Nanobody swaps against a glyoxalase-like domain protein

The target is a glyoxalase-like domain protein from Pseudomonadota, and the sequence used may cover just one domain of it.

Target sequence: MTAISGFTKLICRDEEAMASYYVAVYGYGIVQRVAGSSDGEPFREVILAPGGDWTKGSLVMFNFTERAAPRDQQVILGFVVEDLDALVEKITANGGKLVGPIREEADHGVRVVFSTDPEGALCENVQMLAH

The binder is a 119-residue nanobody (VHH), numbered sequentially along the chain rather than by an antibody scheme.

Starting sequence: QVQLVESGGGLVQAGGSLRLSCAASGYTSDFSFRGWYRQAPGKERELVAGIGIKSGNTYYADSVKGRFTISRDNAKNTVYLQMNSLKPEDTAVYYCAAPIDPTLPIGYWGQGTQVTVSS

The two are predicted to dock like this:
């Protein structure tokens, strides 16, 4: 039996603002909102899917409403995109920030830049080059 | 039980228009999403358009942007797909779908309605 990576929940403080960022920058769609409790602990979450297609996996903005904001990120979200320059414009227009310059790894056929989302979580943004 | 019933499919010449309807019964979630998917013979099923039932936010596949419009009538618990400027490549069975648990890809699906676009 082999497990698959079926979904990712990103713990955050403001699930609506975070969802709006991933919608605007990465082309996610909001497919559901949930408020509930997990083992007695309250939460709110916004469930995103690429282009709104919930059959293609999900990214969830998850807020444990009674916890303090997360202090450290343990996960870097990676995104492969067709046009890194267009993505950078969206990042900076929507409250994200670049971390360092765009690096071109010509020997590996990619362009890469890290960014932070509005709560400071790292994203690694990669464009595959045509040659 | 939740049921989704599509209607409005048919045969149309290229450049023509069709309007699909998806009526839902037994489904009352204010936070539901409704999607139109299509599957052509020998191809994988793909999302065509989606709408948040409460928010009204819409999502479109690139291949249909500017030609298709998704809309809702919440009083009738019905979602519509207006398909304009139809192309032979739009020929497919069109399915209405609603998520049960979109964290996992579990949802309700209609039986489908055939759309055939002749050149």
């Amino acid at each position: 039996m082999t497990a698959i990576s079926g979904f990712t929940k990103l713990i955050c403080r403001d699930e609506e603002a975070m969802a709006s960022y991933y919608v605007a920058v990465y082309g996610y769609g909001i497919v559901q909102r949930v408020a509930g409790s997990s083992d007695g602990e309250p939460f709110r979450e916004v469930i995103l899917a690429p282009g709104g297609d919930w059959t293609k996996g999900s990214l969830v903005m998850f807020n444990f409403t009674e916890r303090a904001a997360p202090r450290d990120q343990q996960v870097i979200l990676g995104f492969v995109v067709e046009d890194l320059d267009a993505l950078v414009e969206k990042i900076t227009a929507n409250g994200g920030k670049l971390v360092g310059p765009i690096r071109e790894e010509a020997d590996h056929g990619v362009r890469v830049v890290f960014s932070t989302d509005p709560e400071g979580a790292l994203c690694e943004n990669v464009q595959m080059l045509a040659h | 039980q939740v049921q989704l019933v599509e209607s409005g499919g048919g045969l149309v010449q290229a450049g023509g228009s069709l309007r699909l309807s998806c009526a839902a019964s037994g489904y009352t979630s204010d936070f539901s999403f409704r999607g139109w998917y299509r599957q052509a013979p020998g191809k994988e099923r793909e999302l065509v358009a989606g709408i948040g039932i409460k928010s009204g936010n819409t999502y479109y596949a690139d291949s249909v942007k500017g030609r298709f419009t998704i809309s809702r009538d919440n009083a009738k618990n019905t979602v519509y797909l207006q398909m304009n400027s139809l192309k032979p490549e739009d020929t497919a069975v069109y399915y209405c779908a609603a998520p049960i648990d979109p964290t996992l890809p579990i949802g309700y699906w209609g039986q489908g309605t055939q759309v055939t676009v002749s050149s």

The site on the target combines strand residues, including Tyr28 to Arg33, Lys9, Ile47, Ser58 and Val60, with loops at Gly6 to Phe7 and Gly51 to Lys56. All structures and binding effects here are predictions from computer-generated interfaces, and none is measured. Each mutant is built on the best design so far, called the reference, and compared with it.

Mutant 1. The swap is I106T, in CDR3, where the binder's Ile106 only grazes target Trp54. Predicted affinity for the target is lower than that of the reference. The mutant has no reliable modelled placement, so its contacts cannot be read. Isoleucine may help hold the loop in shape in a way that the smaller, polar threonine cannot. The starting design remains the reference.

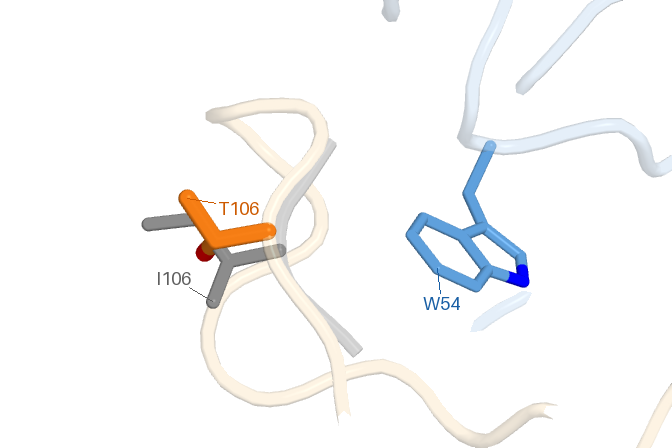
The I106T swap near target Trp54, with the old side chain in gray, the new one in orange and target residues in blue. Each close-up shows one of several predicted models, with close polar atoms joined by dashes; some don't hold up in repeat predictions, and the text doesn't count them.

Mutant 2. F33W in CDR1 comes with A98P in CDR3. The binder's Phe33 rests against target Val31, Gly52 and Trp54, while its Ala98 just brushes Trp54. Relative to the reference, the pair makes a much poorer predicted binder, and no trustworthy complex emerges. Tryptophan could crowd the space at 33, or proline could distort the base of CDR3, but the two effects cannot be separated. Neither swap is kept.

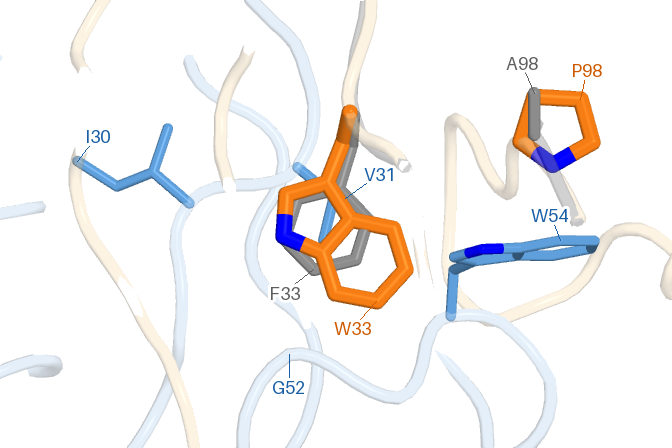
F33W and A98P laid onto the earlier design's pose, with target Ile30, Val31, Gly52 and Trp54.

Mutant 3. I100L and G107A both fall in CDR3. The binder's Ile100 has only a marginal contact with target Gln32, as does its Gly107 with Trp54. In this model, the mutant appears far worse at binding the target, and its position is uncertain. Such faint contacts do not explain the drop. Moving a side-chain branch or replacing a flexible glycine might change the loop's conformation. The reference stands.

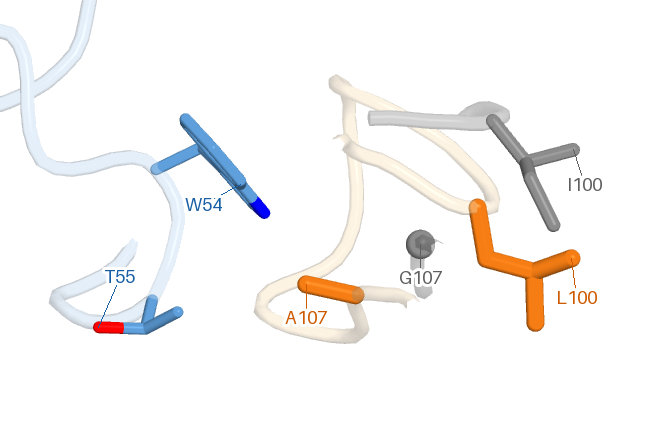
G107A and I100L, shown with target Trp54 and Thr55.

Mutant 4. P105G replaces a CDR3 proline that lies against target Thr55. After this swap, the predicted affinity is higher. Gly105 itself only skims target Trp54, but elsewhere the binder's Glu44 gains a salt bridge to target Lys56, and its Ala97 meets Trp54. Proline restricts the backbone and glycine frees it, so the likely benefit is that the nanobody can settle more closely around this target loop. The P105G design becomes the reference.

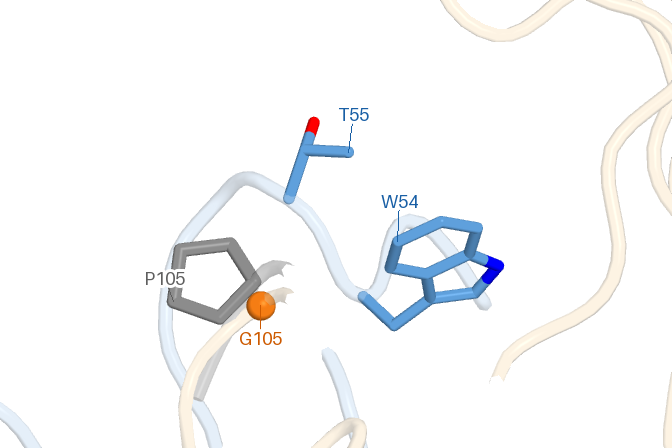
P105G beside target Trp54 and Thr55.

Mutant 5. S32W in CDR1 is paired with P102V in CDR3. The binder's Ser32 lightly touches target Val31 and Gln32, and its Pro102 nestles among Val31, Gln32, Ile47 and Trp54. Swapping in these residues is expected to leave a weaker binder. Trp32 reaches target Gln32 and Arg33, and Val102 keeps the proline's partners while adding a backbone hydrogen bond to Gln32. The binder's Tyr37 also gains a hydrogen bond to Trp54. However, its Ala97 loses Trp54 and its Leu104 loses target Phe7, which suggests that a shift in CDR3 outweighs the gains. Both swaps are dropped.

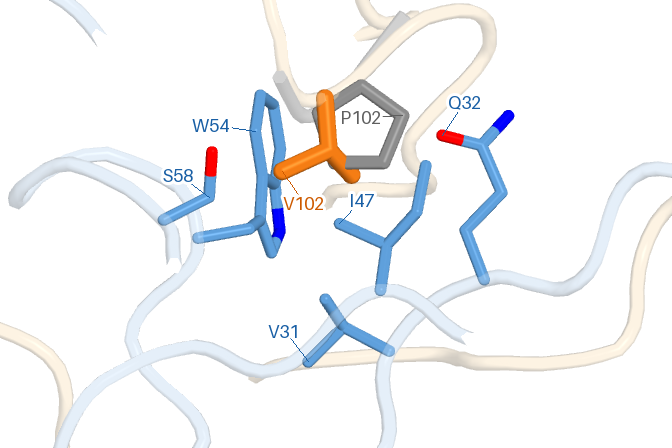
P102V among target Val31, Gln32, Ile47, Trp54 and Ser58.

Mutant 6. A98F puts an aromatic ring at the base of CDR3, where the binder's alanine makes only glancing contact with target Trp54. Predicted affinity is far below that of the reference, and the model cannot place the mutant with confidence. This single swap suggests that position 98 has little room for bulk, despite the target's aromatic side chain nearby. Ala98 stays.

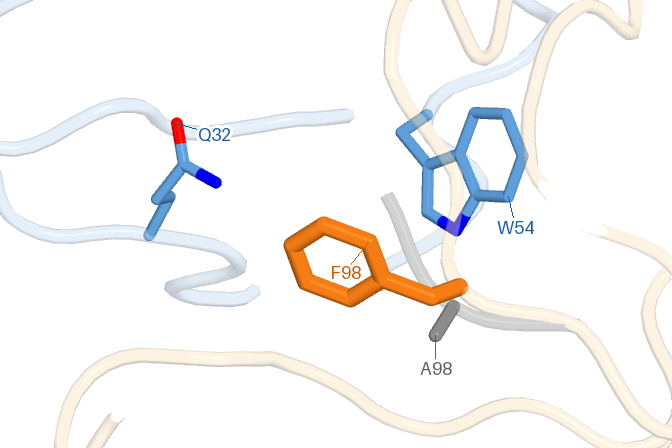
A98F laid onto the earlier design's pose, with target Gln32 and Trp54.

Mutant 7. Y59M in CDR2 comes with P102S. The binder's Tyr59 lies over target Gly29 and Gly51 and hydrogen-bonds to the Ile30 backbone, while its Pro102 contacts Val31, Gln32, Ile47 and Trp54. Relative to the reference, these swaps make a poorer predicted binder. Met59 touches Gly29 and Gly52 without the hydrogen bond. Ser102 hydrogen-bonds to Gln32 through both backbone and side chain but gives up the other partners, and the binder's Phe33 loses Gly52. The new polar contacts probably fail to repay these losses, though either swap could be responsible. Neither is carried forward.

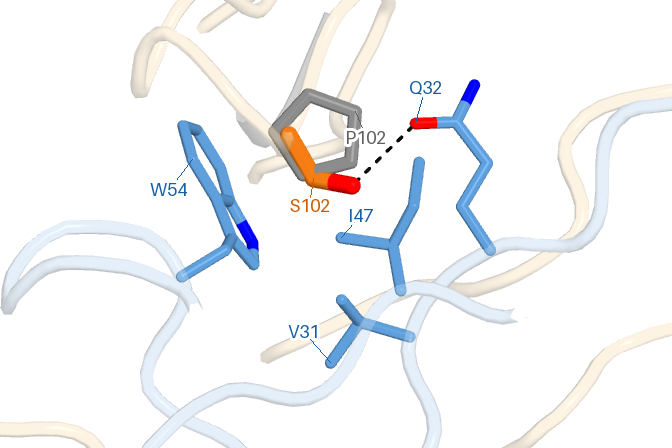
P102S with target Val31, Gln32, Ile47 and Trp54.

Mutant 8. Y59F is combined with G107H. The first removes the hydroxyl that links the binder's Tyr59 to the backbone of target Ile30, and the second adds a ring where Gly107 sits at the edge of target Trp54. In this model, the mutant appears much worse at binding, with no dependable arrangement on the target. A lost hydrogen bond and a crowded CDR3 are both plausible causes. The reference is unchanged.

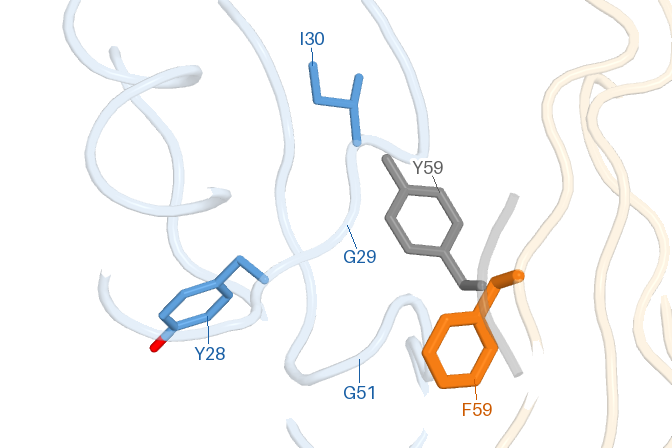
Y59F near target Tyr28, Gly29, Ile30 and Gly51.

Mutant 9. P99Y and L104I alter two CDR3 contacts, those of the binder's Pro99 with target Trp54 and its Leu104 with target Phe7. After these swaps, the predicted affinity is far lower, and no convincing complex forms in the model. Proline's compact ring suits a tryptophan surface and also fixes the backbone, so tyrosine may spoil both roles. The change in branching at 104 could contribute too. Both are discarded.

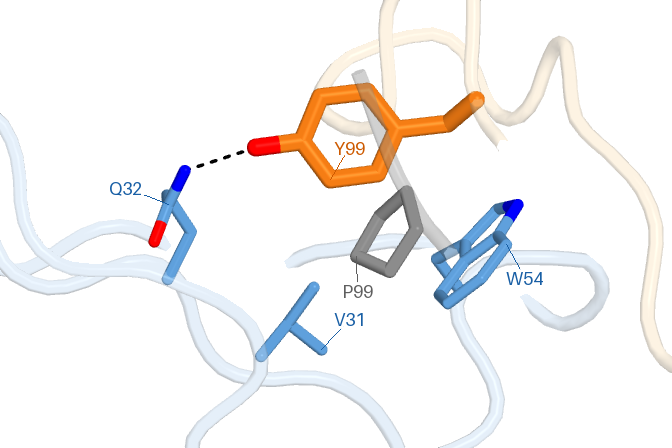
P99Y with target Val31, Gln32 and Trp54.

Mutant 10. Y59F now appears alone, at the binder tyrosine that covers target Gly29 and Gly51 and bonds to the Ile30 backbone. Swapping in phenylalanine is predicted to leave a weaker binder. The ring still covers both glycines, but the hydrogen bond is gone, so the hydroxyl seems to matter in its own right. The drop is smaller than in mutant 8, implying that G107H adds harm there. Tyr59 is retained.

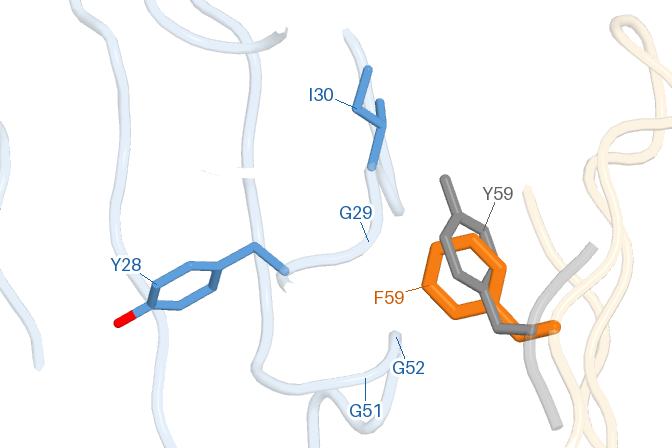
Y59F with target Tyr28, Gly29, Ile30, Gly51 and Gly52.

Mutant 11. F33Y is paired with S55D in CDR2. The binder's Phe33 contacts target Val31, Gly52 and Trp54, while its Ser55 has no consistent partner. Predicted affinity is higher than that of the reference. Tyr33 keeps the ring's contacts and adds a hydrogen bond to the Gly52 backbone, and Asp55 forms a salt bridge with target Arg33. The binder's Tyr59 also reaches Gly52 and its Thr103 reaches target Ile47, although Glu44 loses its bridge to Lys56. Each swap supplies a polar partner for an available target group, and either or both may explain the gain. This mutant becomes the reference.

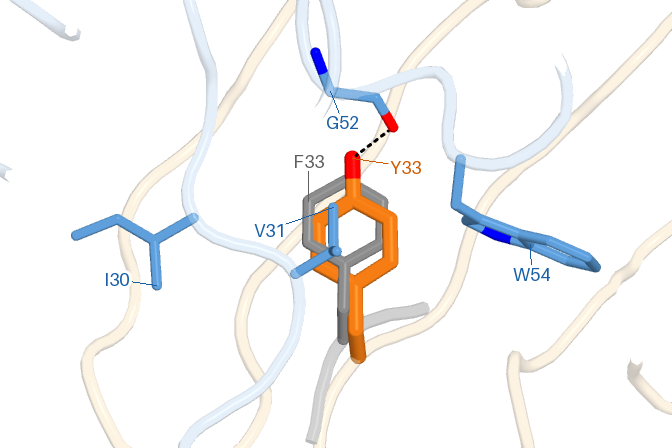
F33Y with target Ile30, Val31, Gly52 and Trp54.

Mutant 12. A98P comes with G105R, changing two small binder residues that only brush target Trp54. Relative to the reference, the pair makes a far poorer predicted binder, whose placement is unresolved. A98P also features in the large drop of mutant 2, which casts suspicion on it without isolating it. Arginine could equally remove the backbone freedom that glycine seems to provide at 105. Neither swap is adopted.

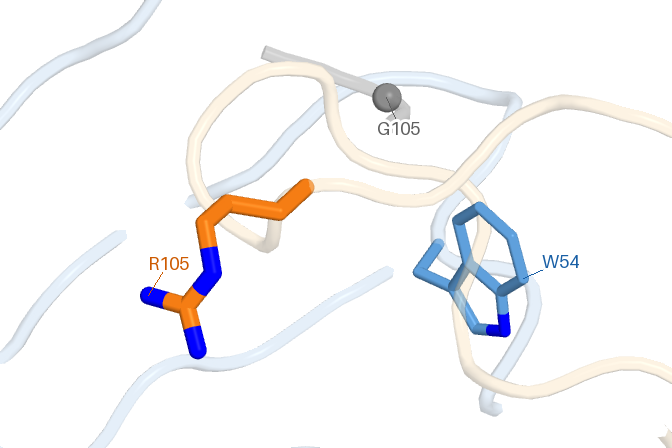
G105R laid onto the earlier design's pose, next to target Trp54.

Mutant 13. S32Y and L104W enlarge two binder residues. In the current reference, Ser32 hydrogen-bonds to the backbone of target Val31, and Leu104 leans on target Phe7. In this model, the mutant appears worse at binding. Tyr32 spreads over target Ile30, Val31 and Gln32 and hydrogen-bonds to Arg33, but the bond to Val31 is lost. Trp104 finds nothing beyond Phe7, and the binder's Thr103 trades its contact with target Ile47 for a backbone hydrogen bond to Ser58. The larger rings may displace a snugger fit. The reference holds.

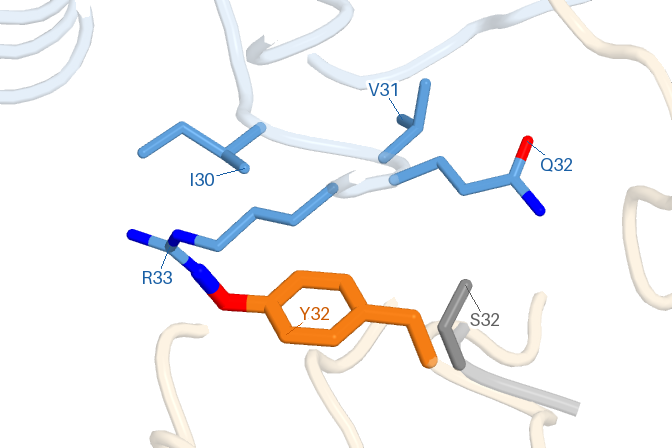
S32Y along target Ile30, Val31, Gln32 and Arg33.

Mutant 14. Y33I is combined with T103R. The binder's Tyr33 touches target Val31, Gly52 and Trp54 and bonds to the Gly52 backbone, while its Thr103 contacts Phe7 and Ile47. After these swaps, the predicted affinity is higher. Ile33 loses Trp54 and the Gly52 hydrogen bond, but still touches Val31 and Gly52 and now pairs backbone to backbone with Val31. The binder's Phe31 pairs likewise with target Arg33 and rests against it. Its Ser32 bonds to target Gln32, while its Ile100 loses a backbone bond to that residue.

This pattern suggests that CDR1 now lines up along the target strand, which a smaller, strand-favoring isoleucine could encourage. Arg103 keeps Phe7 and Ile47, although its positive charge sits near target Lys9. Neither swap is tested alone, and both pass into the new reference.

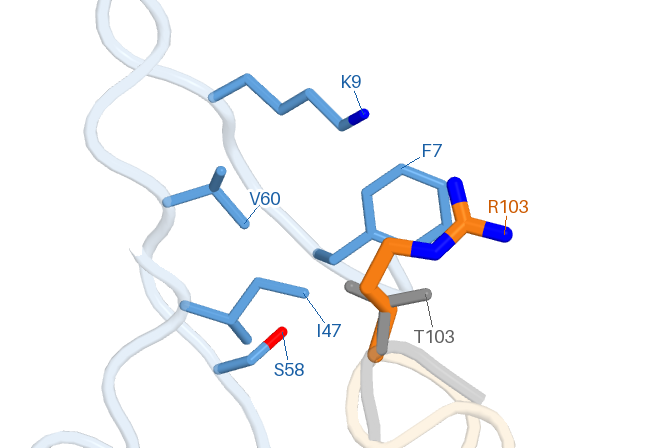
T103R with target Phe7, Lys9, Ile47, Ser58 and Val60.

Mutant 15. R103S comes with L104I. The binder's Arg103 contacts target Phe7 and Ile47 close to the like-charged Lys9, and its Leu104 also contacts Phe7. Swapping in this pair is expected to leave a weaker binder. Both new residues still touch Phe7, and Ser103 removes the charge conflict and gains a backbone hydrogen bond to target Ser58, but it no longer reaches Ile47. As in mutant 13, that nonpolar contact may be worth more than the bond, though L104I could also be costly. Arg103 and Leu104 stay.

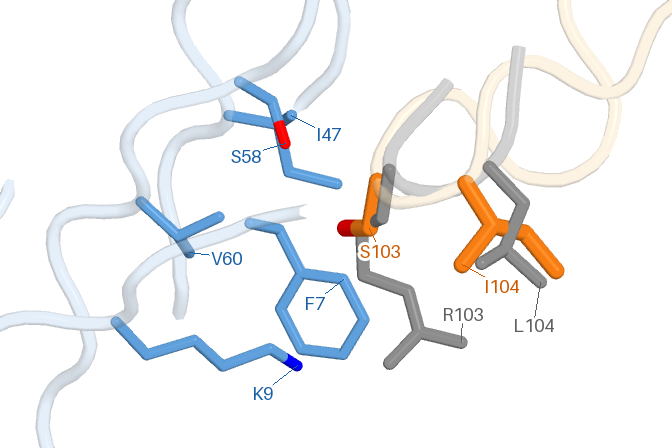
R103S and L104I with target Phe7, Lys9, Ile47, Ser58 and Val60.

Mutant 16. S32G is paired with Y59H. The binder's Ser32 hydrogen-bonds to target Gln32, and its Tyr59 covers Gly29, Gly51 and Gly52 while bonding to the Ile30 backbone. Predicted affinity is lower than that of the reference. Gly32 merely grazes target Val31 and Gln32, and His59 covers the same glycines without bonding to Ile30. Losing the hydroxyls is the likely cost, consistent with Y59F, though their shares are unknown. Both swaps are dropped.

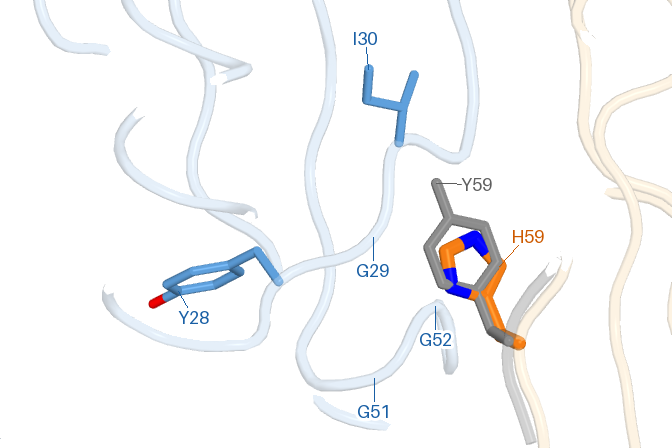
Y59H with target Tyr28, Gly29, Ile30, Gly51 and Gly52.

Mutant 17. P99F replaces the binder proline that sits against target Trp54. Relative to the reference, it makes a much poorer predicted binder, with no reliable position on the target. This echoes P99Y, now without a second swap, and suggests that an aromatic ring cannot substitute for proline's compact shape or backbone constraint. Pro99 stays.

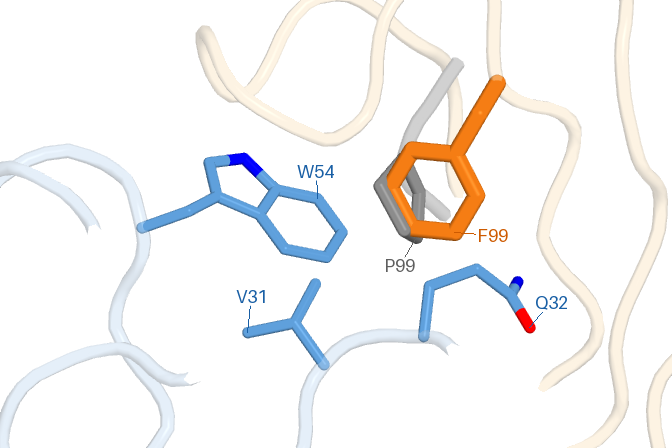
P99F with target Val31, Gln32 and Trp54.

The best design overall is mutant 14, which differs from the start by F33I, S55D, T103R and P105G. It is predicted to bind far better than the starting nanobody, with moderate confidence in its modelled interface.

Final sequence: QVQLVESGGGLVQAGGSLRLSCAASGYTSDFSIRGWYRQAPGKERELVAGIGIKDGNTYYADSVKGRFTISRDNAKNTVYLQMNSLKPEDTAVYYCAAPIDPRLGIGYWGQGTQVTVSS

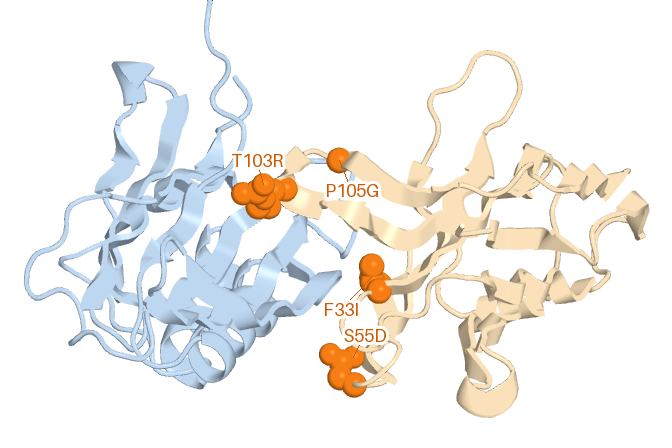
The whole final complex, with the target in pale blue, the binder in pale orange and side chains that differ from the start as orange spheres.

Along the target strand from Gly29 to Arg33, the predictions favor backbone pairing and well-placed polar groups. The binder's Phe31 and Ile33 pair with the strand, a small hydroxyl side chain at 32 bonds to target Gln32, and an acid at 55 meets target Arg33. Position 59 favors tyrosine, whose ring covers the target's glycines while its hydroxyl reaches the Ile30 backbone. The support for Ser32, Ile33, Asp55 and Arg103 comes only from paired swaps.

Around target Trp54, the predictions favor compact CDR3 residues: Ala97, Ala98, Pro99 and Pro102, with a flexible Gly105. The binder's framework residues Tyr37, Leu47 and Trp109 complete the contact with target Asp53 to Thr55. Target Phe7 and Ile47 seem to want nonpolar surface, supplied by Leu104 against Phe7 and by Arg103 against both, with the nearby Lys9 apparently tolerated.

The clearest things to avoid are aromatic bulk at binder positions 98 and 99, threonine at 106 and loss of the Tyr59 hydroxyl. Proline at 98, replacement of Gly107 and large rings at 32 also fare poorly, though only in combinations. Extra hydrogen bonds do not improve predicted binding in the mutants where CDR3 gives up nonpolar contacts.